Side-chain replacements in a minibinder for an IrrE N-terminal-like protein

The target was an IrrE N-terminal-like domain-containing protein from Ligilactobacillus salivarius, possibly just one domain of it.

Target sequence: MRDDIMSYLDNIAIDNNIRVIWEHFDPYTPPGSSYDDMCVVMNLDWHNKDELVFQYAHELSHIIRGDKTDLFFYNTLHNNKSGIEYQTNVIAVRLLVPFYCNDTDIKDINVYDFIDRYCIPRYLVDVATDEITKFFNDRNKNRHYILY

Starting minibinder: METELVFSEPGARVYRSGARLRLVFLDESGREIRSAETELSEESRRLGLDEEAVAALARFLIAVYRAAEQ

Predicted starting complex, target first:
């Protein structure tokens, strides 16, 4: 059975016409994406399965951002706030916030819980806090109750 | 089972026969210098990959194999 979070990301891929391919590679081969191919290739055998959710969101975000580089491979290295990988991680966090906030009782919502649950790099804590805050501000206006 | 060319770029070709993919690496003269085989995952076989998806996977596999040899 596929995870609810993985099905959520699958729907984002479908809505953006992104093909997602899950294959077996060496445990240290990072996933990758290509805008020209409108495709994400994920590694079923990645050595840390807890990272797969954020990797998937990250690769989708490369295509959603319109990154036209030939191929992007997932990179967890910390960058300053102006790098392409940093900006892609910001979009990936933005993709995950609606699911987390709808899947978690409001009294239990906590940015560190969000980060730990999806193995989000800790340097994004301020981004995650801002996006969670924005989600609830928008929800109070009833404009963005359900997001894809 | 018939073998089909599913992707080609300078220095590499990928052929498919059923669930099997065969990667062929070529030298500057067009001669085969190496090959590798892999099999589509159960997930890919169950979902089915269209022609564009198979070509994208083939290009990714070429990149992975080239990186591994360096």
């Amino acid at each position: 059975m596929r995870d609810d979070i993985m099905s959520y990301l699958d729907n984002i891929a479908i809505d953006n016409n992104i093909r997602v391919i899950w294959e077996h590679f060496d445990p240290y081969t990072p996933p990758g994406s290509s805008y020209d191919d409108m495709c994400v290739v994920m590694n079923l055998d990645w050595h840390n399965k807890d990272e797969l959710v954020f990797q998937y969101a990250h690769e989708l975000s490369h295509i959603i951002r319109g990154d036209k580089t030939d191929l992007f491979f997932y990179n967890t290295l910390h960058n300053n706030k102006s790098g392409i990988e940093y900006q892609t991680n910001v979009i990936a966090v933005r993709l995950l916030v609606p699911f987390y906030c709808n899947d978690t009782d409001i009294k239990d919502i906590n940015v560190y819980d969000f980060i730990d649950r999806y193995c989000i790099p800790r340097y994004l804590v301020d981004v995650a806090t801002d996006e969670i805050t924005k989600f609830f501000n928008d929800r109070n206006k009833n404009r963005h109750y359900i997001l894809y | 089972m018939e073998t089909e060319l599913v992707f080609s770029e300078p220095g590499a070709r990928v052929y498919r026969s059923g669930a099997r993919l065969r990667l062929v690496f070529l030298d500057e003269s067009g001669r085969e210098i190496r090959s590798a085989e892999t099999e589509l995952s159960e997930e890919s076989r169950r979902l089915g990959l269209d022609e564009e998806a198979v070509a994208a996977l083939a290009r990714f596999l070429i990149a992975v194999y080239r990186a591994a040899e360096q």

All structures and outcomes described here are computed predictions, and none has been checked by experiment.

The first trial made the binder replacements Glu39→Asp/Ser41→Thr. Glu39, on a strand, only grazed the target's Glu23, while Ser41, in a loop, hydrogen-bonded to the target's Trp22 backbone and to Glu23. The pair was predicted to be harmful, so the starting design remained the reference against which changes were judged. Thr41 kept the Glu23 contact but lost the bond to Trp22, perhaps because its extra methyl group hindered the approach. The binder's Arg59 also lost a bond to the backbone of target Asp70.

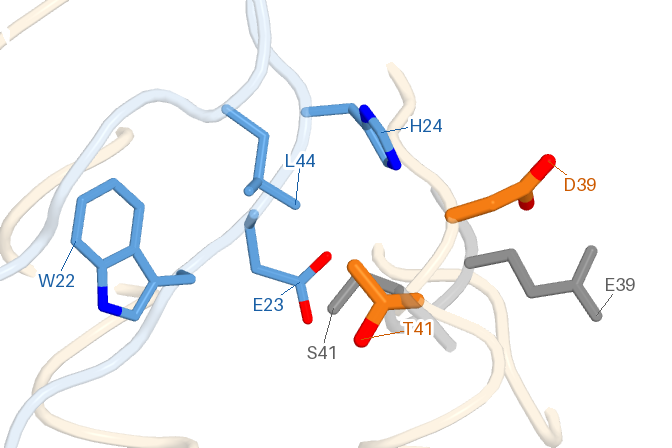
Glu39→Asp/Ser41→Thr near target Trp22, Glu23, His24 and Leu44, with old side chains in gray, new ones in orange and target residues in blue. Each close-up shows one of several predicted models, with close polar atoms joined by dashes; some don't hold up in repeat predictions, and the text doesn't count them.

Ala63→Gly/Glu69→Leu changed the binder's second helix, where Ala63 brushed the target's Leu71 and Phe73 and Glu69 had no stable partner. The replacements were predicted to be harmless but no better, and were not kept. Gly63 still skimmed Phe73 and Leu69 made no lasting contact, suggesting that neither position carried much of the interface.

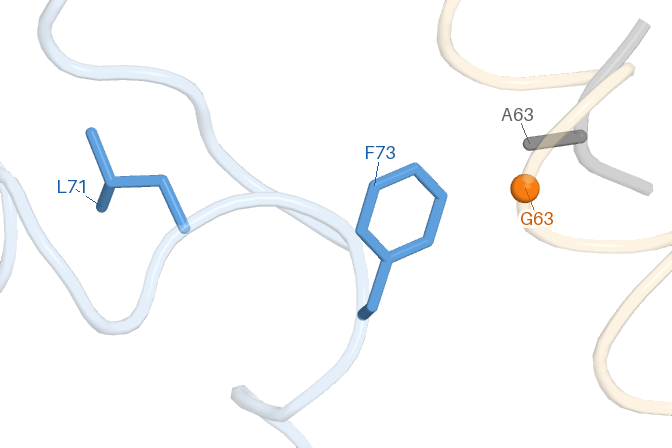
Ala63→Gly beside target Leu71 and Phe73.

In Glu43→Leu/Ala53→Val, the first-helix glutamate had rested against the target's Leu44, and the second-helix alanine had just reached its Arg19 and Ile21. The calculation disfavored this variant. Val53 fitted more closely against both residues, but Leu43 made only glancing contact, and the binder's Leu57 and Phe60 lost touch with target Glu23 and Pro31, respectively. These losses may have outweighed the local gain.

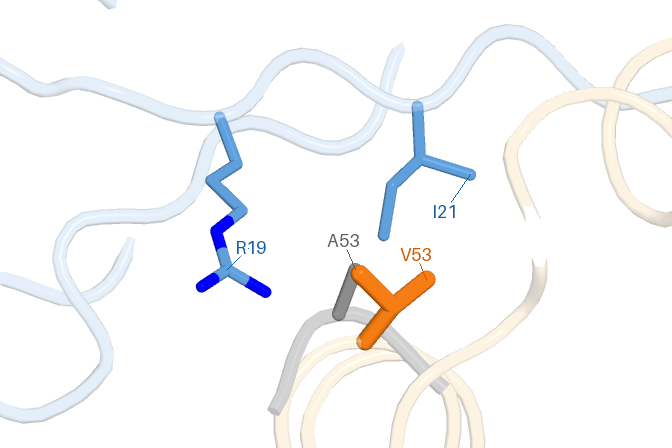
Ala53→Val beside target Arg19 and Ile21.

Next came Ser41→Gly/Phe60→Glu. Ser41 linked the binder's loop to target Trp22 and Glu23, and Phe60, on the second helix, lay against the target's Phe25, Pro31, Gly32, Val41 and Phe73. The modelled interface deteriorated sharply, and the binder adopted a different pose. Gly41 held no steady contact, while Glu60 hydrogen-bonded to target Asp26 and Thr29. A carboxylate was probably a poor match for the nonpolar patch that the ring had covered, although the loop bonds vanished too.

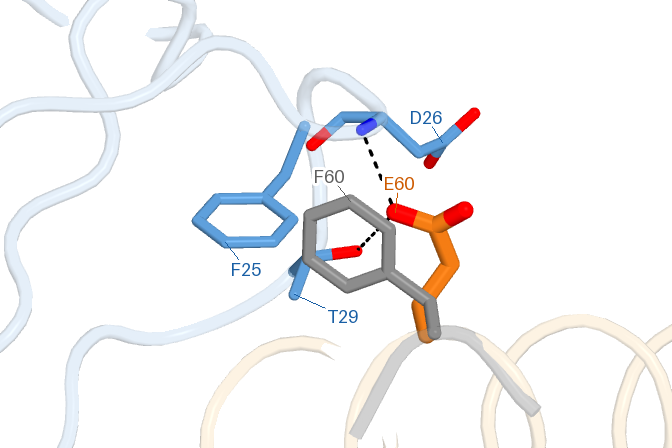
Phe60→Glu with target Phe25, Asp26 and Thr29, the old binder overlaid on the new pose.

Thr38→Leu/Ala53→Glu replaced a strand residue with no regular partner and the alanine at the edge of target Arg19 and Ile21. This design was predicted to bind better and became the reference. Leu38 reached the target's Glu23 and Phe25, Glu53 lay along Arg19 and Ile21, and the binder's Phe60 added contact with target Thr29. Both longer side chains seemed to cover unused surface, so neither could take sole credit. A negative charge plausibly suited the neighborhood of Arg19, though Glu53 formed no salt bridge.

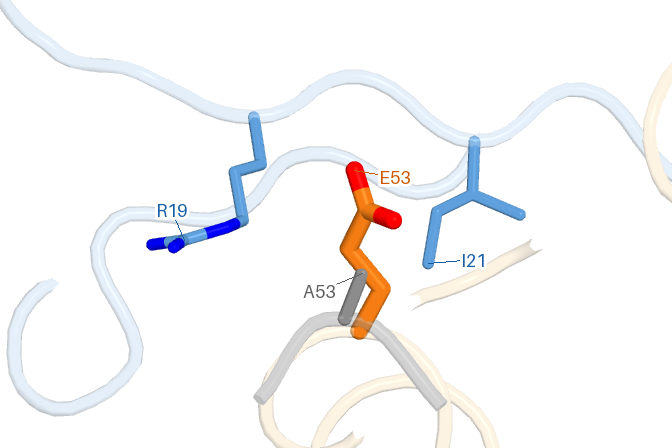
Ala53→Glu beside target Arg19 and Ile21.

Leu40→Ile/Asp50→Tyr involved two binder loop residues: Leu40 lightly touched the target's Glu23, and Asp50 formed a salt bridge with its Arg19. The replacements were expected to reduce affinity greatly. Ile40 remained marginal, Tyr50 found no partner, and the binder's Ser41 lost its bond to target Trp22. Removing the charge pair was a likely cause, but a branched residue next to Ser41 could also have disturbed the loop.

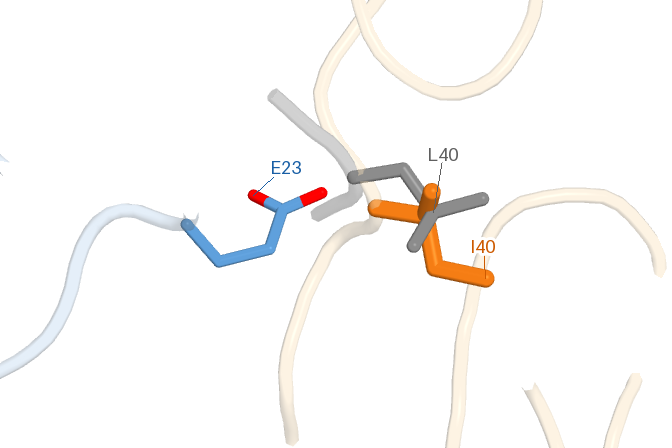
Leu40→Ile beside target Glu23.

The following trial, Glu52→Gln/Phe60→Leu, altered a helical residue salt-bridged to target Arg19 and the ring on the nonpolar patch. It was strongly disfavored by the calculation. Gln52 offered Arg19 only a neutral hydrogen bond. Leu60 still met the target's Phe25, Val41 and Phe73, but no longer Thr29, Pro31 or Gly32. Both replacements apparently gave reduced versions of the original interactions.

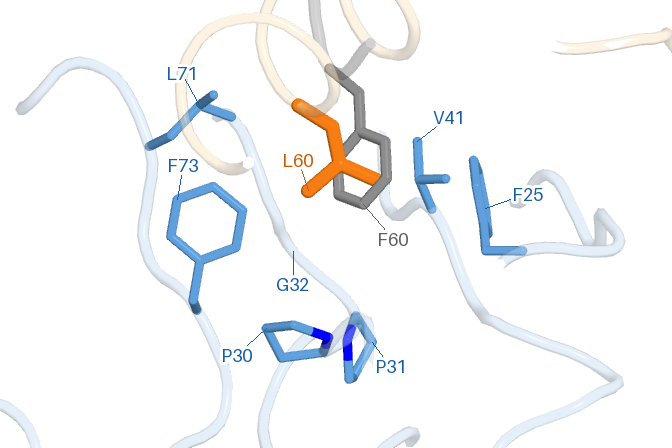
Phe60→Leu among target Phe25, Pro31, Gly32, Val41 and Phe73.

Leu57→Pro/Phe60→Asn changed neighboring turns of the second helix, where Leu57 sat against target Ile21 and Glu23 and Phe60 covered the patch around Phe25. The variant was predicted to bind far worse, and the model could not place it reliably. Proline tends to break a helix and asparagine is small and polar, so either could have undermined this binding face.

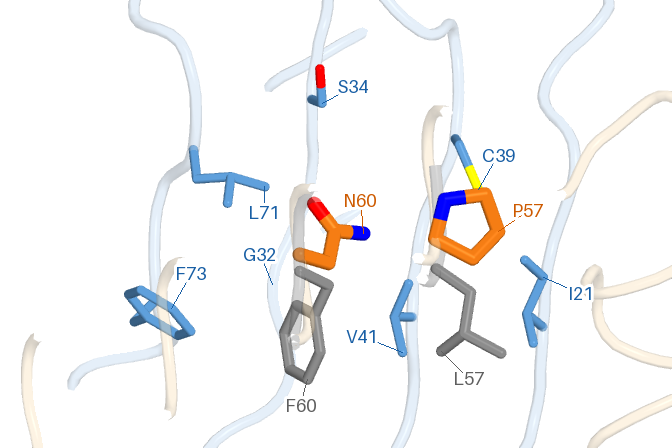
Leu57→Pro/Phe60→Asn overlaid on the earlier pose, near target Ile21, Gly32, Val41 and Phe73.

Before Glu53→Met/Arg59→Tyr, the binder's Glu53 leaned on target Arg19 and Ile21, and its helical Arg59 formed a salt bridge with target Asp37. With these replacements the modelled interface deteriorated. Met53 preserved the packing without the charge, while Tyr59 settled against target Leu71. That nonpolar contact seemingly did not repay the lost charge complementarity.

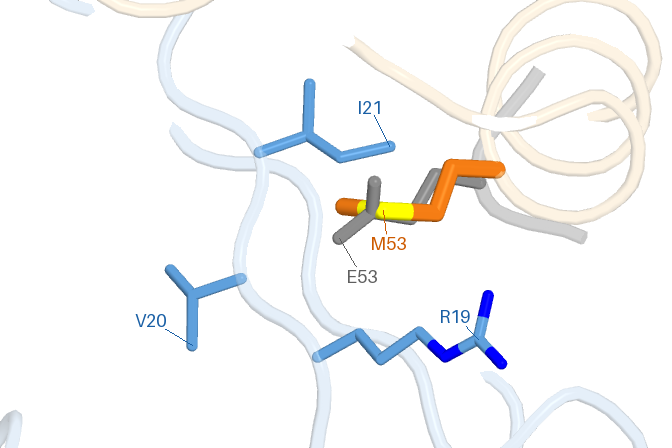
Glu53→Met beside target Arg19, Val20 and Ile21.

Leu57→Met/Phe60→Tyr made conservative changes to the residue touching target Ile21 and Glu23 and the ring beside Phe25. The pair was predicted to be very harmful. Met57 kept the same partners, and Tyr60 hydrogen-bonded to the backbone of target Pro30 but lost Thr29 and Pro31. The binder's Leu38 slipped off Glu23, and Ser41 lost its Trp22 bond. Accommodating the hydroxyl may have shifted the binder, though the methionine could have contributed.

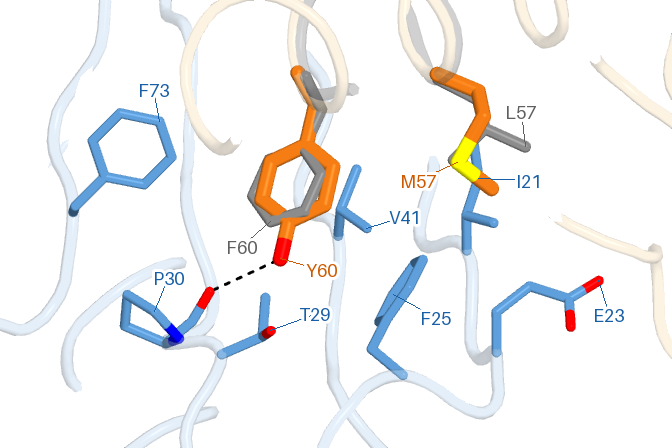
Leu57→Met/Phe60→Tyr with target Ile21, Glu23, Phe25, Pro30 and Phe73.

Glu53→Ala/Ala63→Met restored the original residue opposite target Arg19 and Ile21 and enlarged an alanine that, in the reference, rested on target Phe73. The result was predicted to bind worse. Ala53 reached only Arg19, and Met63 left Phe73 to graze Asp70 and Leu71. The binder's Leu38 and Ser41 again lost contacts. This fitted a useful role for Glu53 without separating it from the cost of methionine.

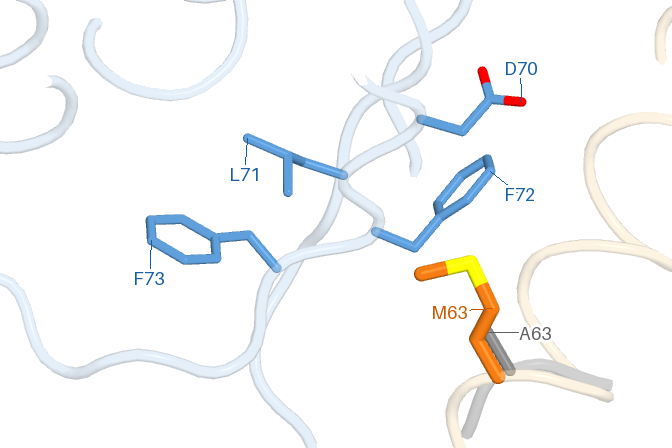
Ala63→Met near target Asp70, Leu71, Phe72 and Phe73.

In Ala56→Val/Phe60→Leu, the small helical Ala56 had nestled against the target's Asp37 and Cys39, a turn away from Phe60 on the nonpolar patch. A large reduction in affinity was expected, and no dependable pose emerged. Valine is less comfortable in a helix than alanine, and leucine had already covered less of the patch, so both were plausible contributors.

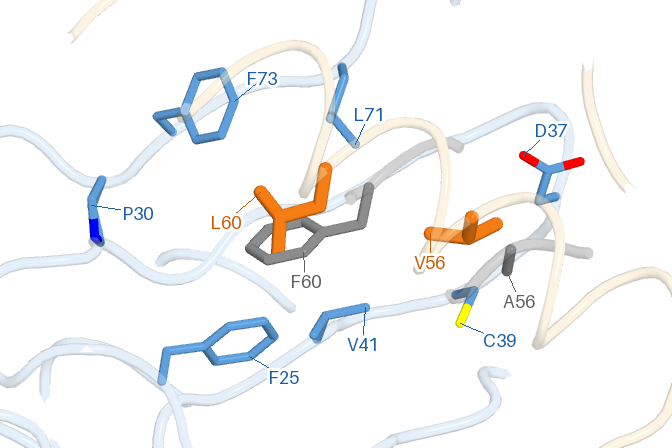
Ala56→Val/Phe60→Leu with target Phe25, Asp37, Cys39, Val41 and Phe73.

Leu38→Ile/Ala56→Asn changed the binder's strand contact with target Glu23 and Phe25, along with the alanine facing Asp37 and Cys39. The calculation heavily disfavored it and left the binding position uncertain. Isoleucine branches closer to the backbone than leucine, and asparagine brings extra bulk and polarity, but no reliable contacts were available to show which mattered.

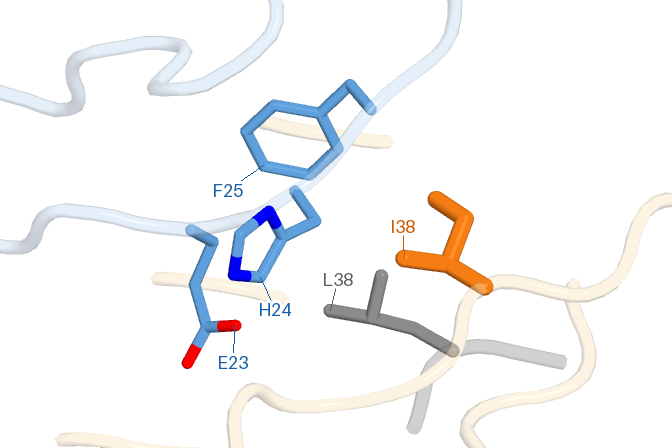
Leu38→Ile beside target Glu23, His24 and Phe25.

Glu53→Thr/Leu57→Glu replaced the binder residues flanking target Ile21, which also touched Arg19 and Glu23, respectively. This variant was predicted to bind much worse and had no convincing pose. In the reference arrangement, Glu57 would have put a negative charge beside both nonpolar Ile21 and acidic Glu23, a likely mismatch, while the shorter Thr53 would have offered less reach.

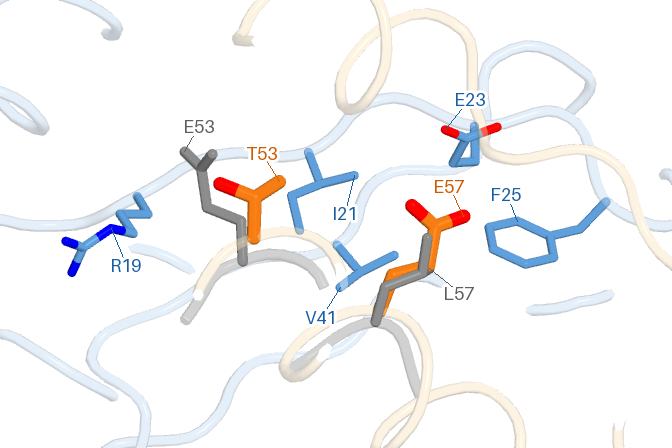
Glu53→Thr/Leu57→Glu overlaid on the earlier pose, with target Arg19, Ile21, Glu23 and Phe25.

Ala56→Ile/Phe60→Leu returned to the alanine against target Asp37 and Cys39 and the ring against the Phe25 patch. The modelled interface deteriorated markedly. Ile56 kept both partners, so a larger residue could fit there, but Leu60 again missed target Thr29, Pro31 and Gly32. The binder's Leu57 gained target Val41 while Leu38 and Ser41 lost contacts, suggesting that the binder had shifted around the altered helix face.

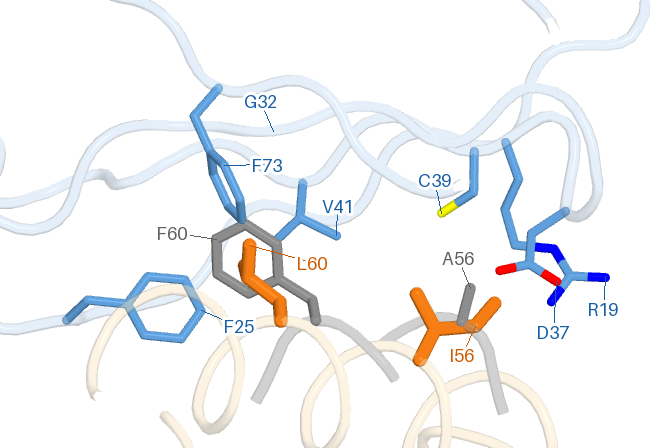
Ala56→Ile/Phe60→Leu with target Phe25, Gly32, Asp37, Cys39, Val41 and Phe73.

Phe7→Tyr/Ser35→Val changed two binder strand residues, neither in steady contact with the target. The pair was predicted to be helpful and was carried forward as the new reference. The new side chains also stayed clear of the target, so contacts did not explain the gain. Valine's preference for strands might have steadied the binder's fold.

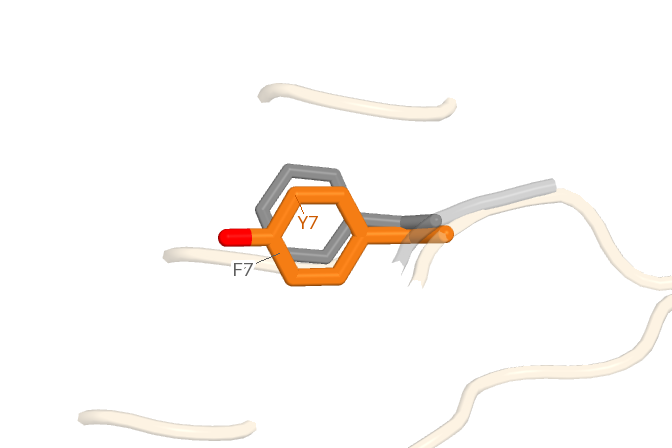
Phe7→Tyr, with no target residue close enough to be drawn.

Glu52→Pro/Phe60→His replaced the helical glutamate paired with target Arg19 and the ring spanning Phe25 to Phe73. It was expected to reduce affinity severely. Pro52 touched Arg19 but could not form a salt bridge. His60 hydrogen-bonded to the backbone of target Pro30 yet lost Gly32 and Phe73, and the binder's Leu57 left target Ile21. As with tyrosine, a new hydrogen bond apparently failed to compensate for losses elsewhere.

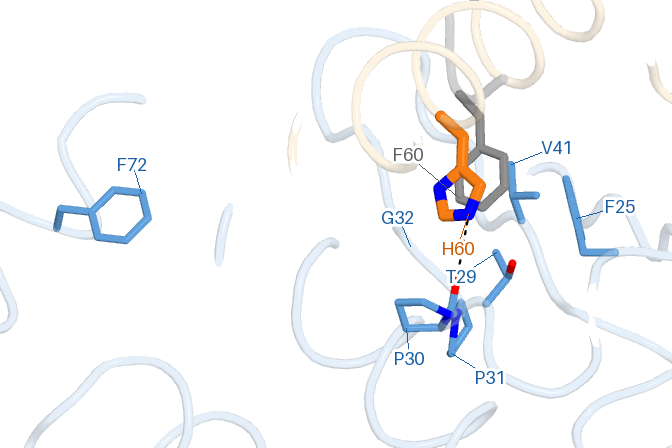
Phe60→His near target Phe25, Pro30, Pro31, Gly32 and Val41.

Asp50→Asn/Glu53→Lys changed two acidic binder residues at target Arg19, the first salt-bridged to it and the second lying against it and Ile21. The variant was predicted to be highly harmful, with no trustworthy pose. Neutralizing one charge and reversing the other probably made this surface much less welcoming to arginine.

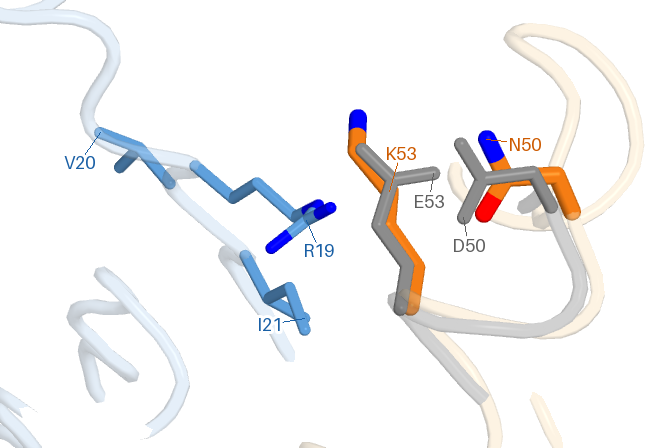
Asp50→Asn/Glu53→Lys near target Arg19, Val20 and Ile21.

The best design overall carried Phe7→Tyr/Ser35→Val/Thr38→Leu/Ala53→Glu. It was predicted to bind far better than the start, with a confidently modelled interface.

Final minibinder: METELVYSEPGARVYRSGARLRLVFLDESGREIRVAELELSEESRRLGLDEEEVAALARFLIAVYRAAEQ

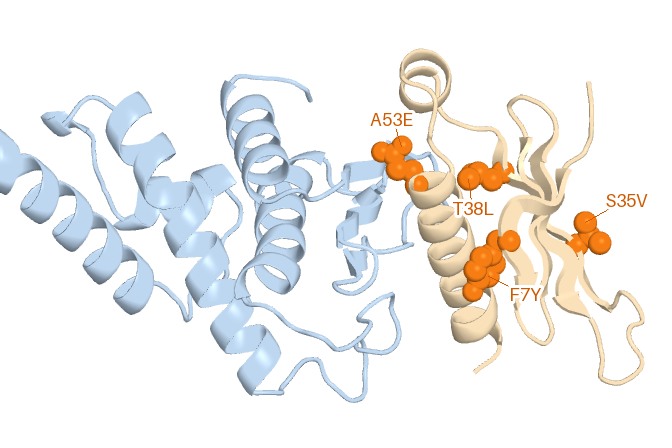
The whole final complex, with the target in pale blue, the binder in pale orange and side chains that differ from the start as orange spheres.

Because replacements came in pairs, the preferences at single positions remained inferences. The predictions favored a binder helix with Phe60 spread over the target's Phe25, Pro31, Gly32, Val41 and Phe73. Every variant lacking it fared far worse in the calculation, whether the substitute was aliphatic, polar, charged or another aromatic. Around it, they favored nonpolar Leu57 against target Ile21 and Glu23, and small Ala56 against Asp37 and Cys39. The binder's Leu61 and Val64 extended this face but were never varied.

The predictions also favored matching the target's charges, with acidic Asp50, Glu52 and Glu53 around its Arg19 and basic Arg59 opposite its Asp37. At the target's Trp22 to Phe25 stretch, they favored the binder's Leu38 for packing and Ser41 for hydrogen bonding, alongside the unvaried Ser44. Away from the interface, Tyr7 and Val35 were favored together. The changes to avoid, on this computed evidence, were replacing Phe60, removing the acids near Arg19, putting proline or charge at binder position 57, and trading the existing salt bridges or broad packing for an isolated new contact.